Designing a minibinder against a TonB C-terminal domain-containing protein

The target is a TonB C-terminal domain-containing protein from Henriciella, or possibly one domain of it: MRRLVLSAAFAATAGIAAATPEDRDAQPINPPVPSYPIEAAMMNMPGACFVRFDVDVEGLPVNITATCTDAIFCSESKRAISRVFFAPKIVDGEPVMRTDVVYPLEYQLQVWDPELQRNVPKATRADAEQLPCEPVAVS

The starting binder has 70 residues: MKVKRTMYRLRLKGKGPMDNPQPMSPLYDTEEEAKAAMEEKRKEYKKHGFDPSQGELELEPVEVEVEEEQ

Folding the sequences together gives this model.
């Protein structure tokens, strides 16, 4: 057994006895980064989605569903959320599932306005209806 | 000549799983336009199950450099 390992082992042991982590909600490590769907961009179609998911005890989004103003945004919105990693929710020192996250995603375009002589954003109407991305009757 | 101009946007200041701020709106020319849009966005979010415990919409002033017109 080599004695040179002593310093590394003692550093690890000192950190092991750290106090139980305080309660916290799930915390994202990285933001969602959706790409604008090319067909929507070609049609100058803005969009908005609400992506719904849980964060499991390993910090991964699961049970991902969405509603969107147009089906064209469904796949990319869910994919963007699926690539987010979280620090899991902690209750009484234990990771637990965080349920019922609702994450809004918006797809906005810049269009030239000849009256203002500049690009202005084009966004969805506030009252635009959203439809489910998933088949309704599946159980 | 470039001049600075204040414009306004909405920003979602998330809590917990949404603690990644993101712009939620285009840039607006006036504070009044942005505030009106903020109220409409709050209604939309509540309708779709977004609870204020997950975050709050904020109004964010943004300085933008624009070319001065001759």
């Amino acid at each position: 057994m080599r004695r040179l390992v002593l310093s590394a082992a003692f550093a690890a042991t000192a950190g092991i006895a750290a106090a139980t982590p305080e309660d916290r909600d799930a915390q994202p490590i990285n933001p969602p980064v959706p790409s604008y769907p090319i067909e929507a961009a070609m049609m100058n179609m803005p969009g908005a989605c609400f992506v719904r998911f849980d964060v499991d005890v390993e910090g991964l989004p699961v049970n991902i569903t969405a509603t969107c103003t147009d089906a064209i945004f469904c796949s990319e919105s869910k994919r963007a959320i699926s690539r987010v990693f979280f620090a899991p929710k902690i209750v009484d020192g234990e990771p637990v599932m965080r349920t019922d996250v609702v994450y809004p995603l918006e797809y906005q375009l810049q269009v030239w306005d000849p009256e203002l002589q500049r690009n202005v954003p084009k966004a969805t109407r506030a009252d635009a209806e959203q439809l489910p991305c998933e088949p309704v009757a599946v159980s | 000549m470039k001049v600075k101009r204040t414009m306004y946007r909405l920003r979602l200041k998330g809590k917990g799983p949404m603690d990644n701020p993101q712009p939620m709106s285009p840039l607006y020319d006036t504070e009044e336009e942005a505030k009106a849009a903020m109220e409409e966005k709050r209604k939309e979010y509540k309708k779709h199950g977004f609870d204020p415990s997950q975050g709050e919409l904020e109004l964010e002033p943004v300085e933008v450099e624009v070319e001065e017109e001759q």

The site spans target strands bearing Phe50, Tyr103, Pro104 and Glu106, along with neighbouring loops. At the start, binder Leu12, Met18, Met24, Tyr45 and Phe50 gather around target Pro104, while binder Lys41 and Asp29 form salt bridges with target Glu106 and Arg118, respectively. Both chains have a Phe50.

Every verdict on binding comes from a computed rating of a modelled interface, so neither structures nor outcomes are measured. Each variant makes replacements in the template, the best binder so far, beginning with the starting design.

1. Q: What happens with isoleucine in place of Asp19 and tryptophan in place of Glu40? A: The variant is predicted to bind much more weakly. In the template, Asp19 in a loop only grazes target Gln27 and Pro28, and Glu40 on the helix grazes target Ala126. The variant cannot be placed reliably on the target, and such light contacts do not explain the loss.

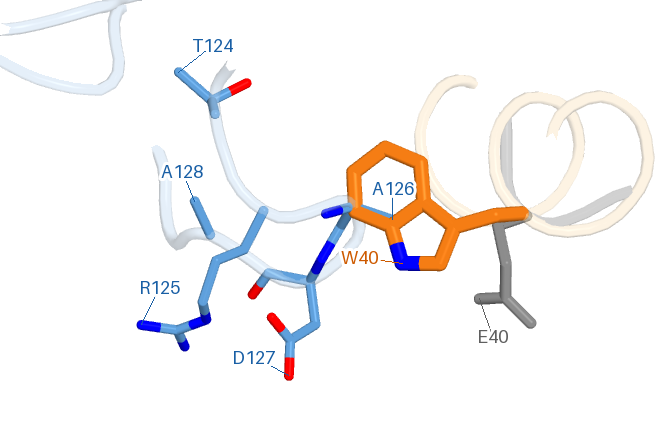
Tryptophan (orange) in place of Glu40 (gray) is overlaid on the template's pose, with target Thr124 to Ala128 in blue. Here and below, any dashes link polar atoms that lie close in one sampled model; only those that persist from model to model count as bonds in the text.

2. Q: How does phenylalanine in place of Tyr45 fare? A: It scores about level with the template, which is retained. Either ring, projecting from the helix, rests against target Phe50 and Pro104. This suggests that the ring matters more than the hydroxyl at this stage.

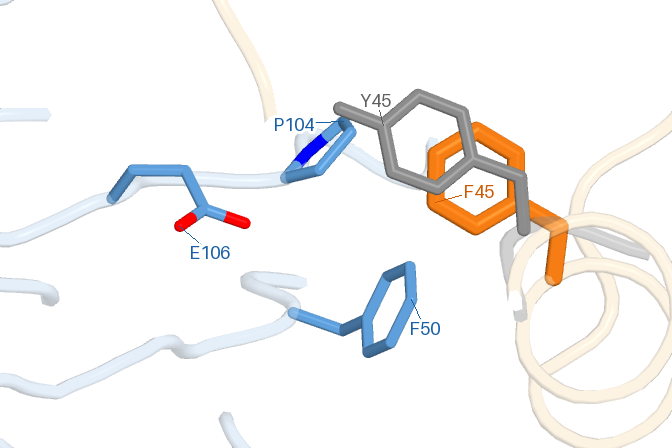
Phenylalanine in place of Tyr45 is shown with target Phe50, Pro104 and Glu106.

3. Q: What about glutamate in place of Phe50 and threonine in place of Gln54? A: The pair is predicted to weaken binding greatly. Binder Phe50 had covered target Pro104, while Gln54 only brushed target Arg98, Asp100 and Val101. No dependable pose emerges. A charge in a nonpolar cluster is a plausible cause, though either loop replacement could contribute.

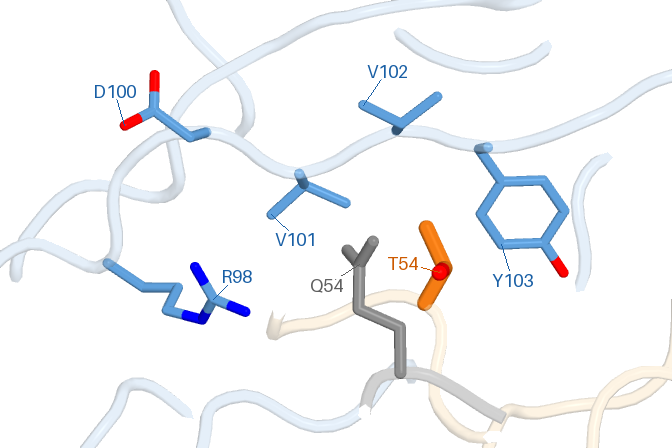
Threonine in place of Gln54 is shown with target Arg98 and Asp100 to Tyr103.

4. Q: What follows from arginine in place of Tyr45 and histidine in place of Phe50? A: This is a far poorer predicted binder. Both original rings lay against target Pro104, and Tyr45 also met target Phe50. The new contacts are uncertain, but two more polar side chains probably suit this hydrophobic patch badly.

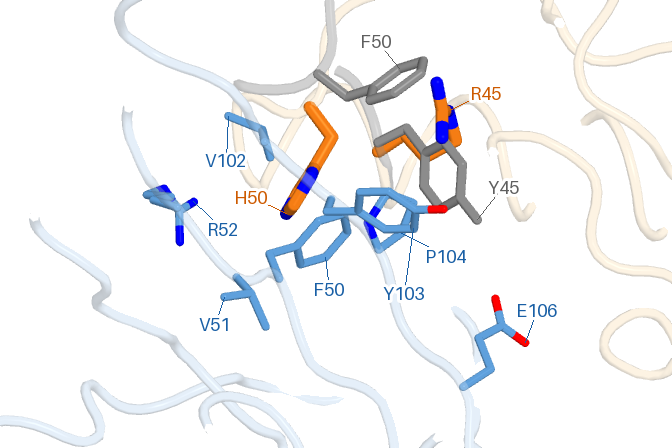
Arginine in place of Tyr45 and histidine in place of Phe50 are overlaid on the template's pose near target Phe50, Arg52 and Pro104.

5. Q: What does proline in place of His48 do? A: It scores far below the template. His48, on the helix, nestled against target Phe50 and Gln130 and made a backbone hydrogen bond to target Arg52. Proline restricts the backbone and lacks an amide hydrogen, so it may distort this arrangement, although there is no trustworthy pose to check.

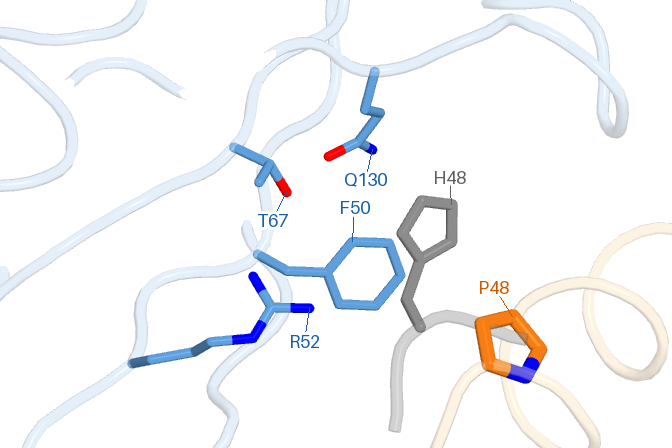
Proline in place of His48 is overlaid on the template's pose near target Phe50, Arg52 and Gln130.

6. Q: How do glutamate in place of Asp19 and leucine in place of Phe50 compare with the template? A: The variant is predicted to bind more weakly. Glu19 stays as peripheral as aspartate was, and Leu50 reaches target Val102 as well as Pro104. Elsewhere, binder Asp29 loses its salt bridge to target Arg118. A flat ring may fit position 50 better, but the replacements are not tested separately.

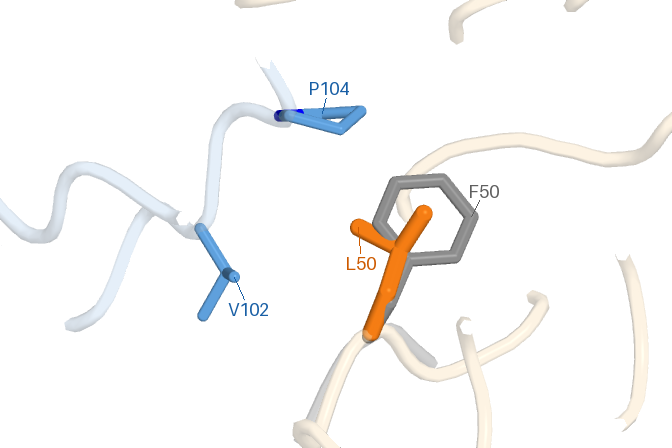
Leucine in place of Phe50 is shown with target Val102 and Pro104.

7. Q: What comes of leucine in place of Asp29 and glutamine in place of Glu44? A: Predicted binding is essentially unchanged, and the template stays. Loop position 29 gives up its salt bridge to target Arg118, while Gln44 on the helix makes only glancing contacts. Binder Lys47 gains a salt bridge to target Glu129, and binder Arg5 no longer sits near the like charge of target Arg118. The original bridge seems either dispensable or offset by these shifts.

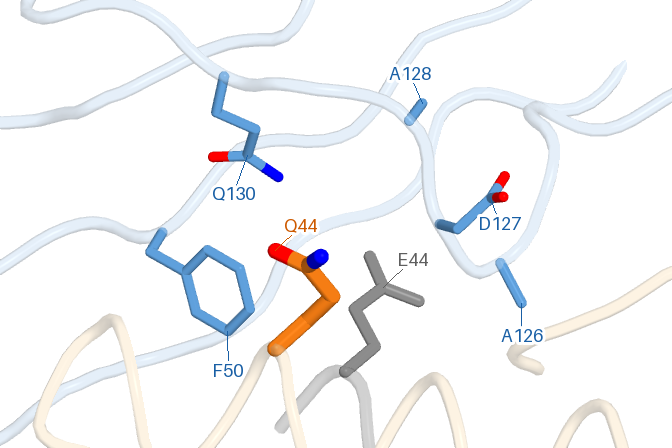
Glutamine in place of Glu44 is shown with target Phe50 and Ala126 to Ala128.

8. Q: What is the effect of phenylalanine in place of Leu12? A: It is predicted to weaken binding. Leu12 extends from the binder's first strand to target Pro104. The variant's placement is uncertain, but the larger, rigid ring may crowd the other side chains around that proline.

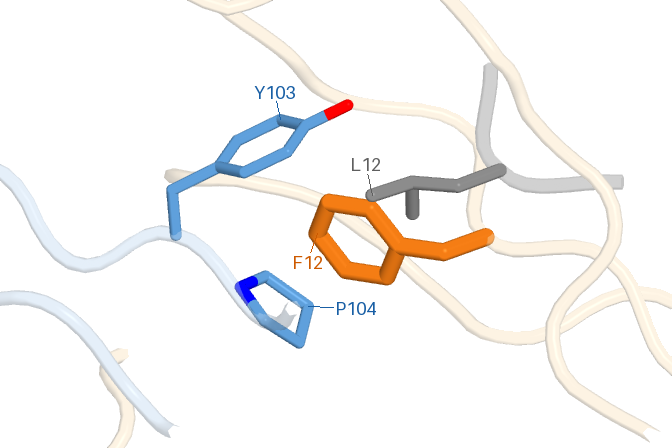
Phenylalanine in place of Leu12 is shown with target Tyr103 and Pro104.

9. Q: And asparagine in place of Gln54? A: The result is a poorer predicted binder. Glutamine skimmed target Arg98, Asp100 and Val101, whereas asparagine skims only the first, and binder Asp29 loses its salt bridge. With the same amide on a side chain one carbon shorter, reach may be what is missing.

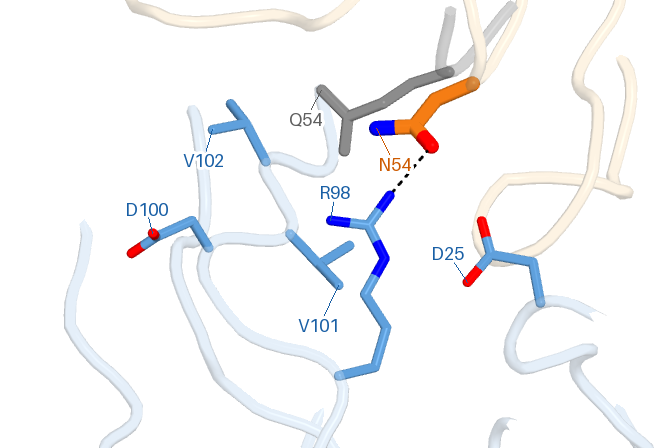
Asparagine in place of Gln54 is shown with target Arg98, Asp100 and Val101.

10. Q: What happens with glutamate in place of Met7 and lysine in place of Gln54? A: The variant scores below the template. Met7, on the first strand, had only faint contact with target Arg118, and Gln54 lay near target Arg98 and Asp100. Both replacements add charge near charged target residues, but without a reliable pose the cause remains open.

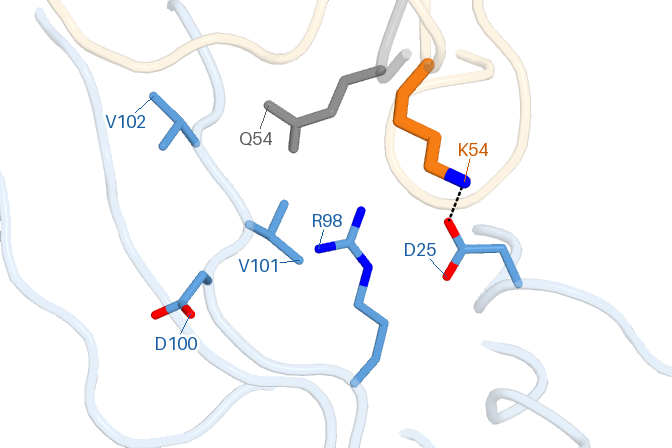
Lysine in place of Gln54 is shown with target Asp25, Arg98 and Asp100.

11. Q: How do glycine in place of Asp29 and arginine in place of Tyr45 fare? A: They are predicted to weaken binding sharply. The side chain that paired with target Arg118 is gone, as is the ring against target Phe50 and Pro104, and no convincing pose is found. Losing Asp29 was tolerated in variant 7, so suspicion falls on Arg45, though glycine could also loosen the loop.

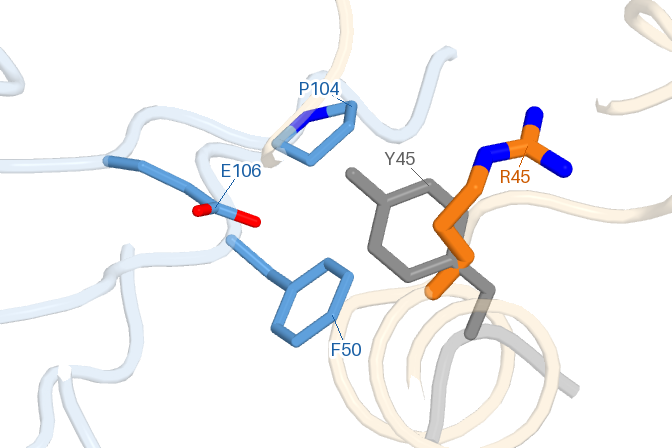
Arginine in place of Tyr45 is overlaid on the template's pose near target Phe50, Pro104 and Glu106.

12. Q: What about tyrosine in place of Asn20 and leucine in place of Ser25? A: This variant is predicted to bind more tightly and becomes the template. Tyr20 keeps the contact with target Pro31. Where serine hardly reached target Gln108, Leu25 lies against it and makes a backbone hydrogen bond. Binder Pro26 also gains contact with that glutamine, and binder Phe50 with target Val102. The loop appears better seated, though neither replacement can take sole credit.

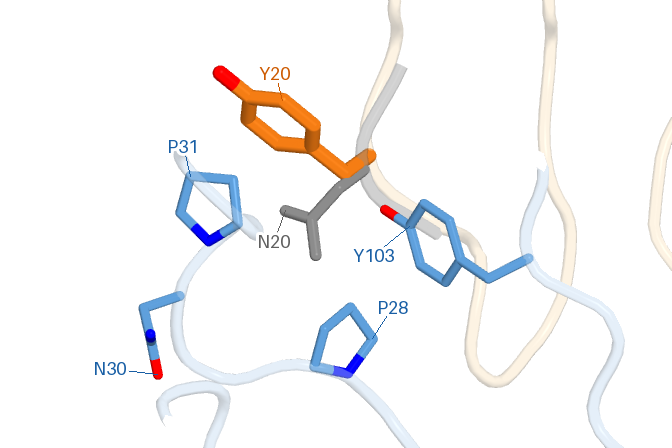
Tyrosine in place of Asn20 is shown with target Pro28, Asn30, Pro31 and Tyr103.

13. Q: What does asparagine in place of His48 do? A: It is predicted to strengthen binding and is carried forward. Like histidine, Asn48 touches target Phe50 and Gln130 and makes a backbone hydrogen bond to target Arg52, so its own contacts do not explain the gain. The smaller residue may let the binder settle differently: binder Tyr20 now meets target Asn30, Met24 meets target Glu106, and Leu27 makes a backbone hydrogen bond to target Gln110.

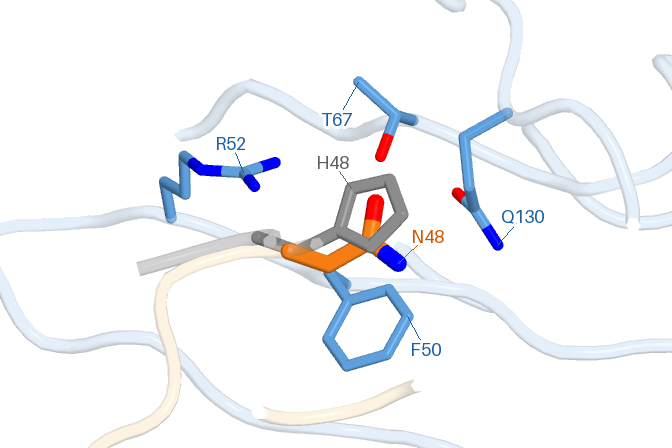
Asparagine in place of His48 is shown with target Phe50, Arg52 and Gln130.

14. Q: What follows from glutamate in place of Pro26 and histidine in place of Asn48? A: The variant scores far below the template. Pro26 sat against target Gln108 and Pro121, whereas Glu26 makes a backbone hydrogen bond to that glutamine and leans on target Ala123. Binder Leu27 and Tyr28 lose their holds on target Gln110 and Pro121, respectively. His48 keeps the local contacts but undoes the previous favorable replacement, and the charge at 26 may also unsettle the loop.

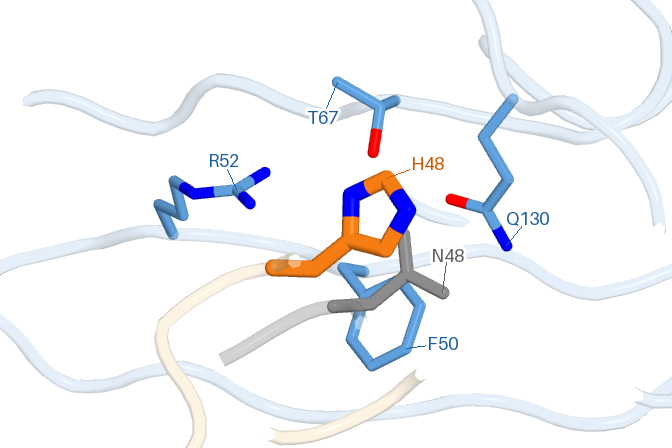
Histidine in place of Asn48 is shown with target Phe50, Arg52 and Gln130.

15. Q: What comes of methionine in place of Leu27 and glutamate in place of Asp29? A: This design is predicted to bind more weakly. Position 27 loses its backbone hydrogen bond to target Gln110, and position 29 its salt bridge to target Arg118, despite keeping its charge. Binder Gln22 also lets go of target Tyr103. Even conservative replacements can apparently shift this loop.

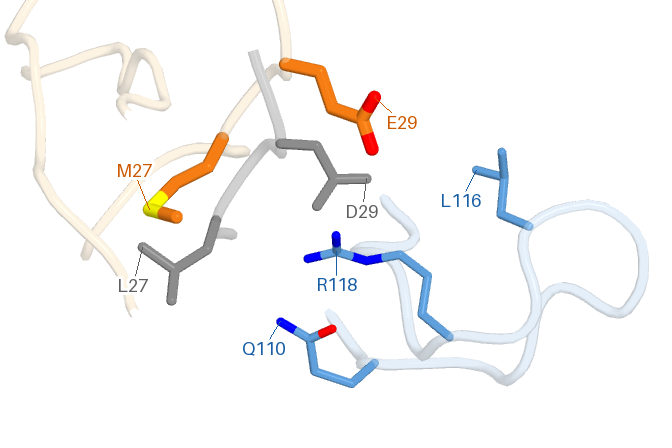
Methionine in place of Leu27 and glutamate in place of Asp29 are shown with target Gln110, Leu116 and Arg118.

16. Q: How do isoleucine in place of Tyr20 and isoleucine in place of Pro26 fare? A: They give a better predicted binder, which becomes the template. Ile20 adds target Pro28 to its contacts with Asn30 and Pro31, and Ile26 adds target Gln110 to Gln108 and Pro121. Branched nonpolar side chains seem to fit these proline-bearing surfaces, though each one's share is unknown.

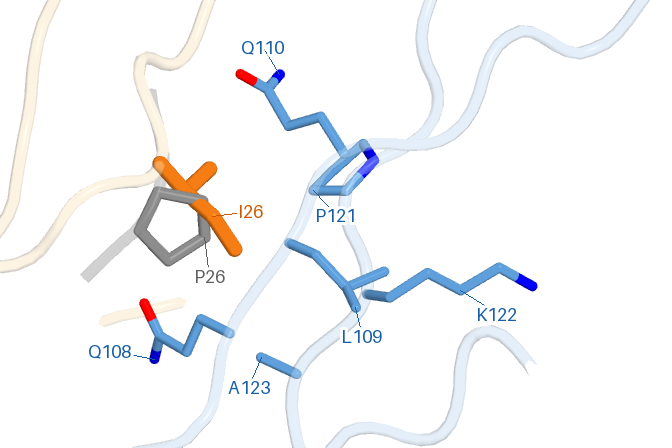
Isoleucine in place of Pro26 is shown with target Gln108, Gln110 and Pro121.

17. Q: What is the effect of proline in place of Asp19 and phenylalanine in place of Gln54? A: The variant is predicted to bind far more weakly. In this template, Gln54 hydrogen-bonds to the backbone of target Val102. Phenylalanine spreads over target Arg98, Val101 and Val102 but cannot make that bond, which may be a poor trade. Pro19 scarcely meets the target, yet could reshape its own loop.

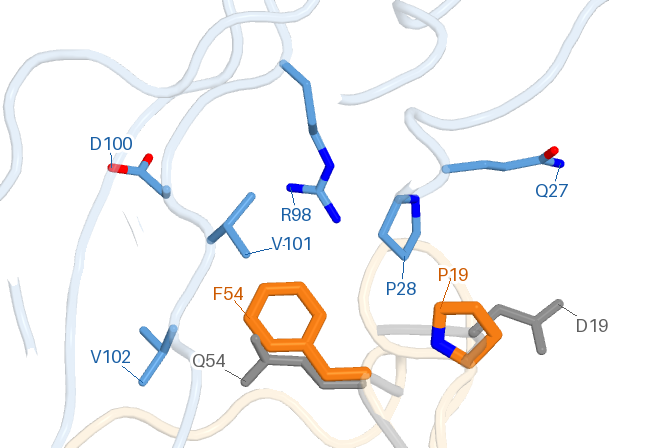
Proline in place of Asp19 and phenylalanine in place of Gln54 are shown with target Pro28, Arg98, Val101 and Val102.

18. Q: What happens with tyrosine in place of Ile20 and lysine in place of Ala36? A: This is a much poorer predicted binder. Tyr20 keeps target Asn30 and Pro31 but loses Pro28, while helix position 36 has no lasting target contact before or after. Binder Glu40 and Lys41 lose hydrogen bonds to target Ala126 and Thr124, respectively. The result fits a preference for isoleucine at 20, although Lys36 may act indirectly.

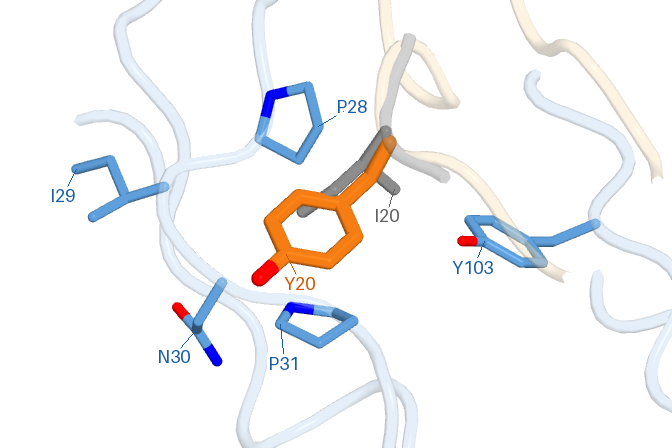
Tyrosine in place of Ile20 is shown with target Pro28 to Pro31 and Tyr103.

The best design is variant 16, which carries Ile20, Leu25, Ile26 and Asn48 and is predicted to bind far more tightly than the start: MKVKRTMYRLRLKGKGPMDIPQPMLILYDTEEEAKAAMEEKRKEYKKNGFDPSQGELELEPVEVEVEEEQ

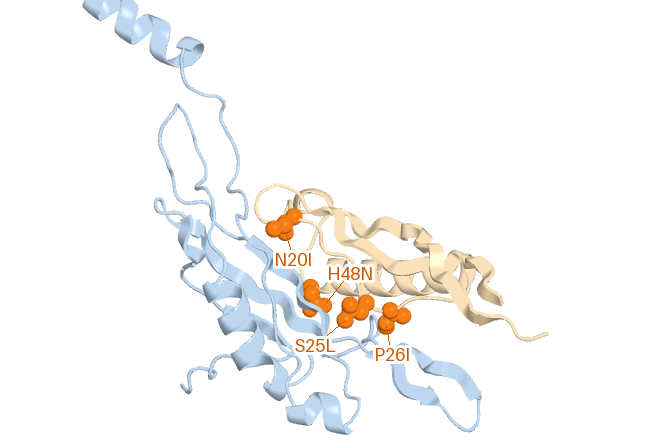
The final complex is shown with the target in pale blue, the binder in pale orange and side chains that differ from the start as orange spheres.

The predictions favor a nonpolar core on target Pro104, built from binder Leu12, an aromatic ring at 45 that also covers target Phe50, and probably phenylalanine at 50. At binder position 48, asparagine is preferred to histidine. In the binder's long loop, the favored set is Ile20 against target Pro28, Asn30 and Pro31, and Ile26 against target Gln108, Gln110 and Pro121, accompanied by Leu25, although all three arrived in paired replacements.

Polar contacts surround this core in the confidently modelled final interface. Binder Lys41 and Tyr45 engage target Glu106, Gln22 bonds to target Tyr103, and Gln54 reaches the backbone of target Val102, while the helix hydrogen-bonds to target Thr124 and Ala126. On single replacements, the predictions argue against proline at binder position 48, phenylalanine at 12 and a shorter amide at 54. Less directly, they discourage charged side chains at 26, 45 and 50.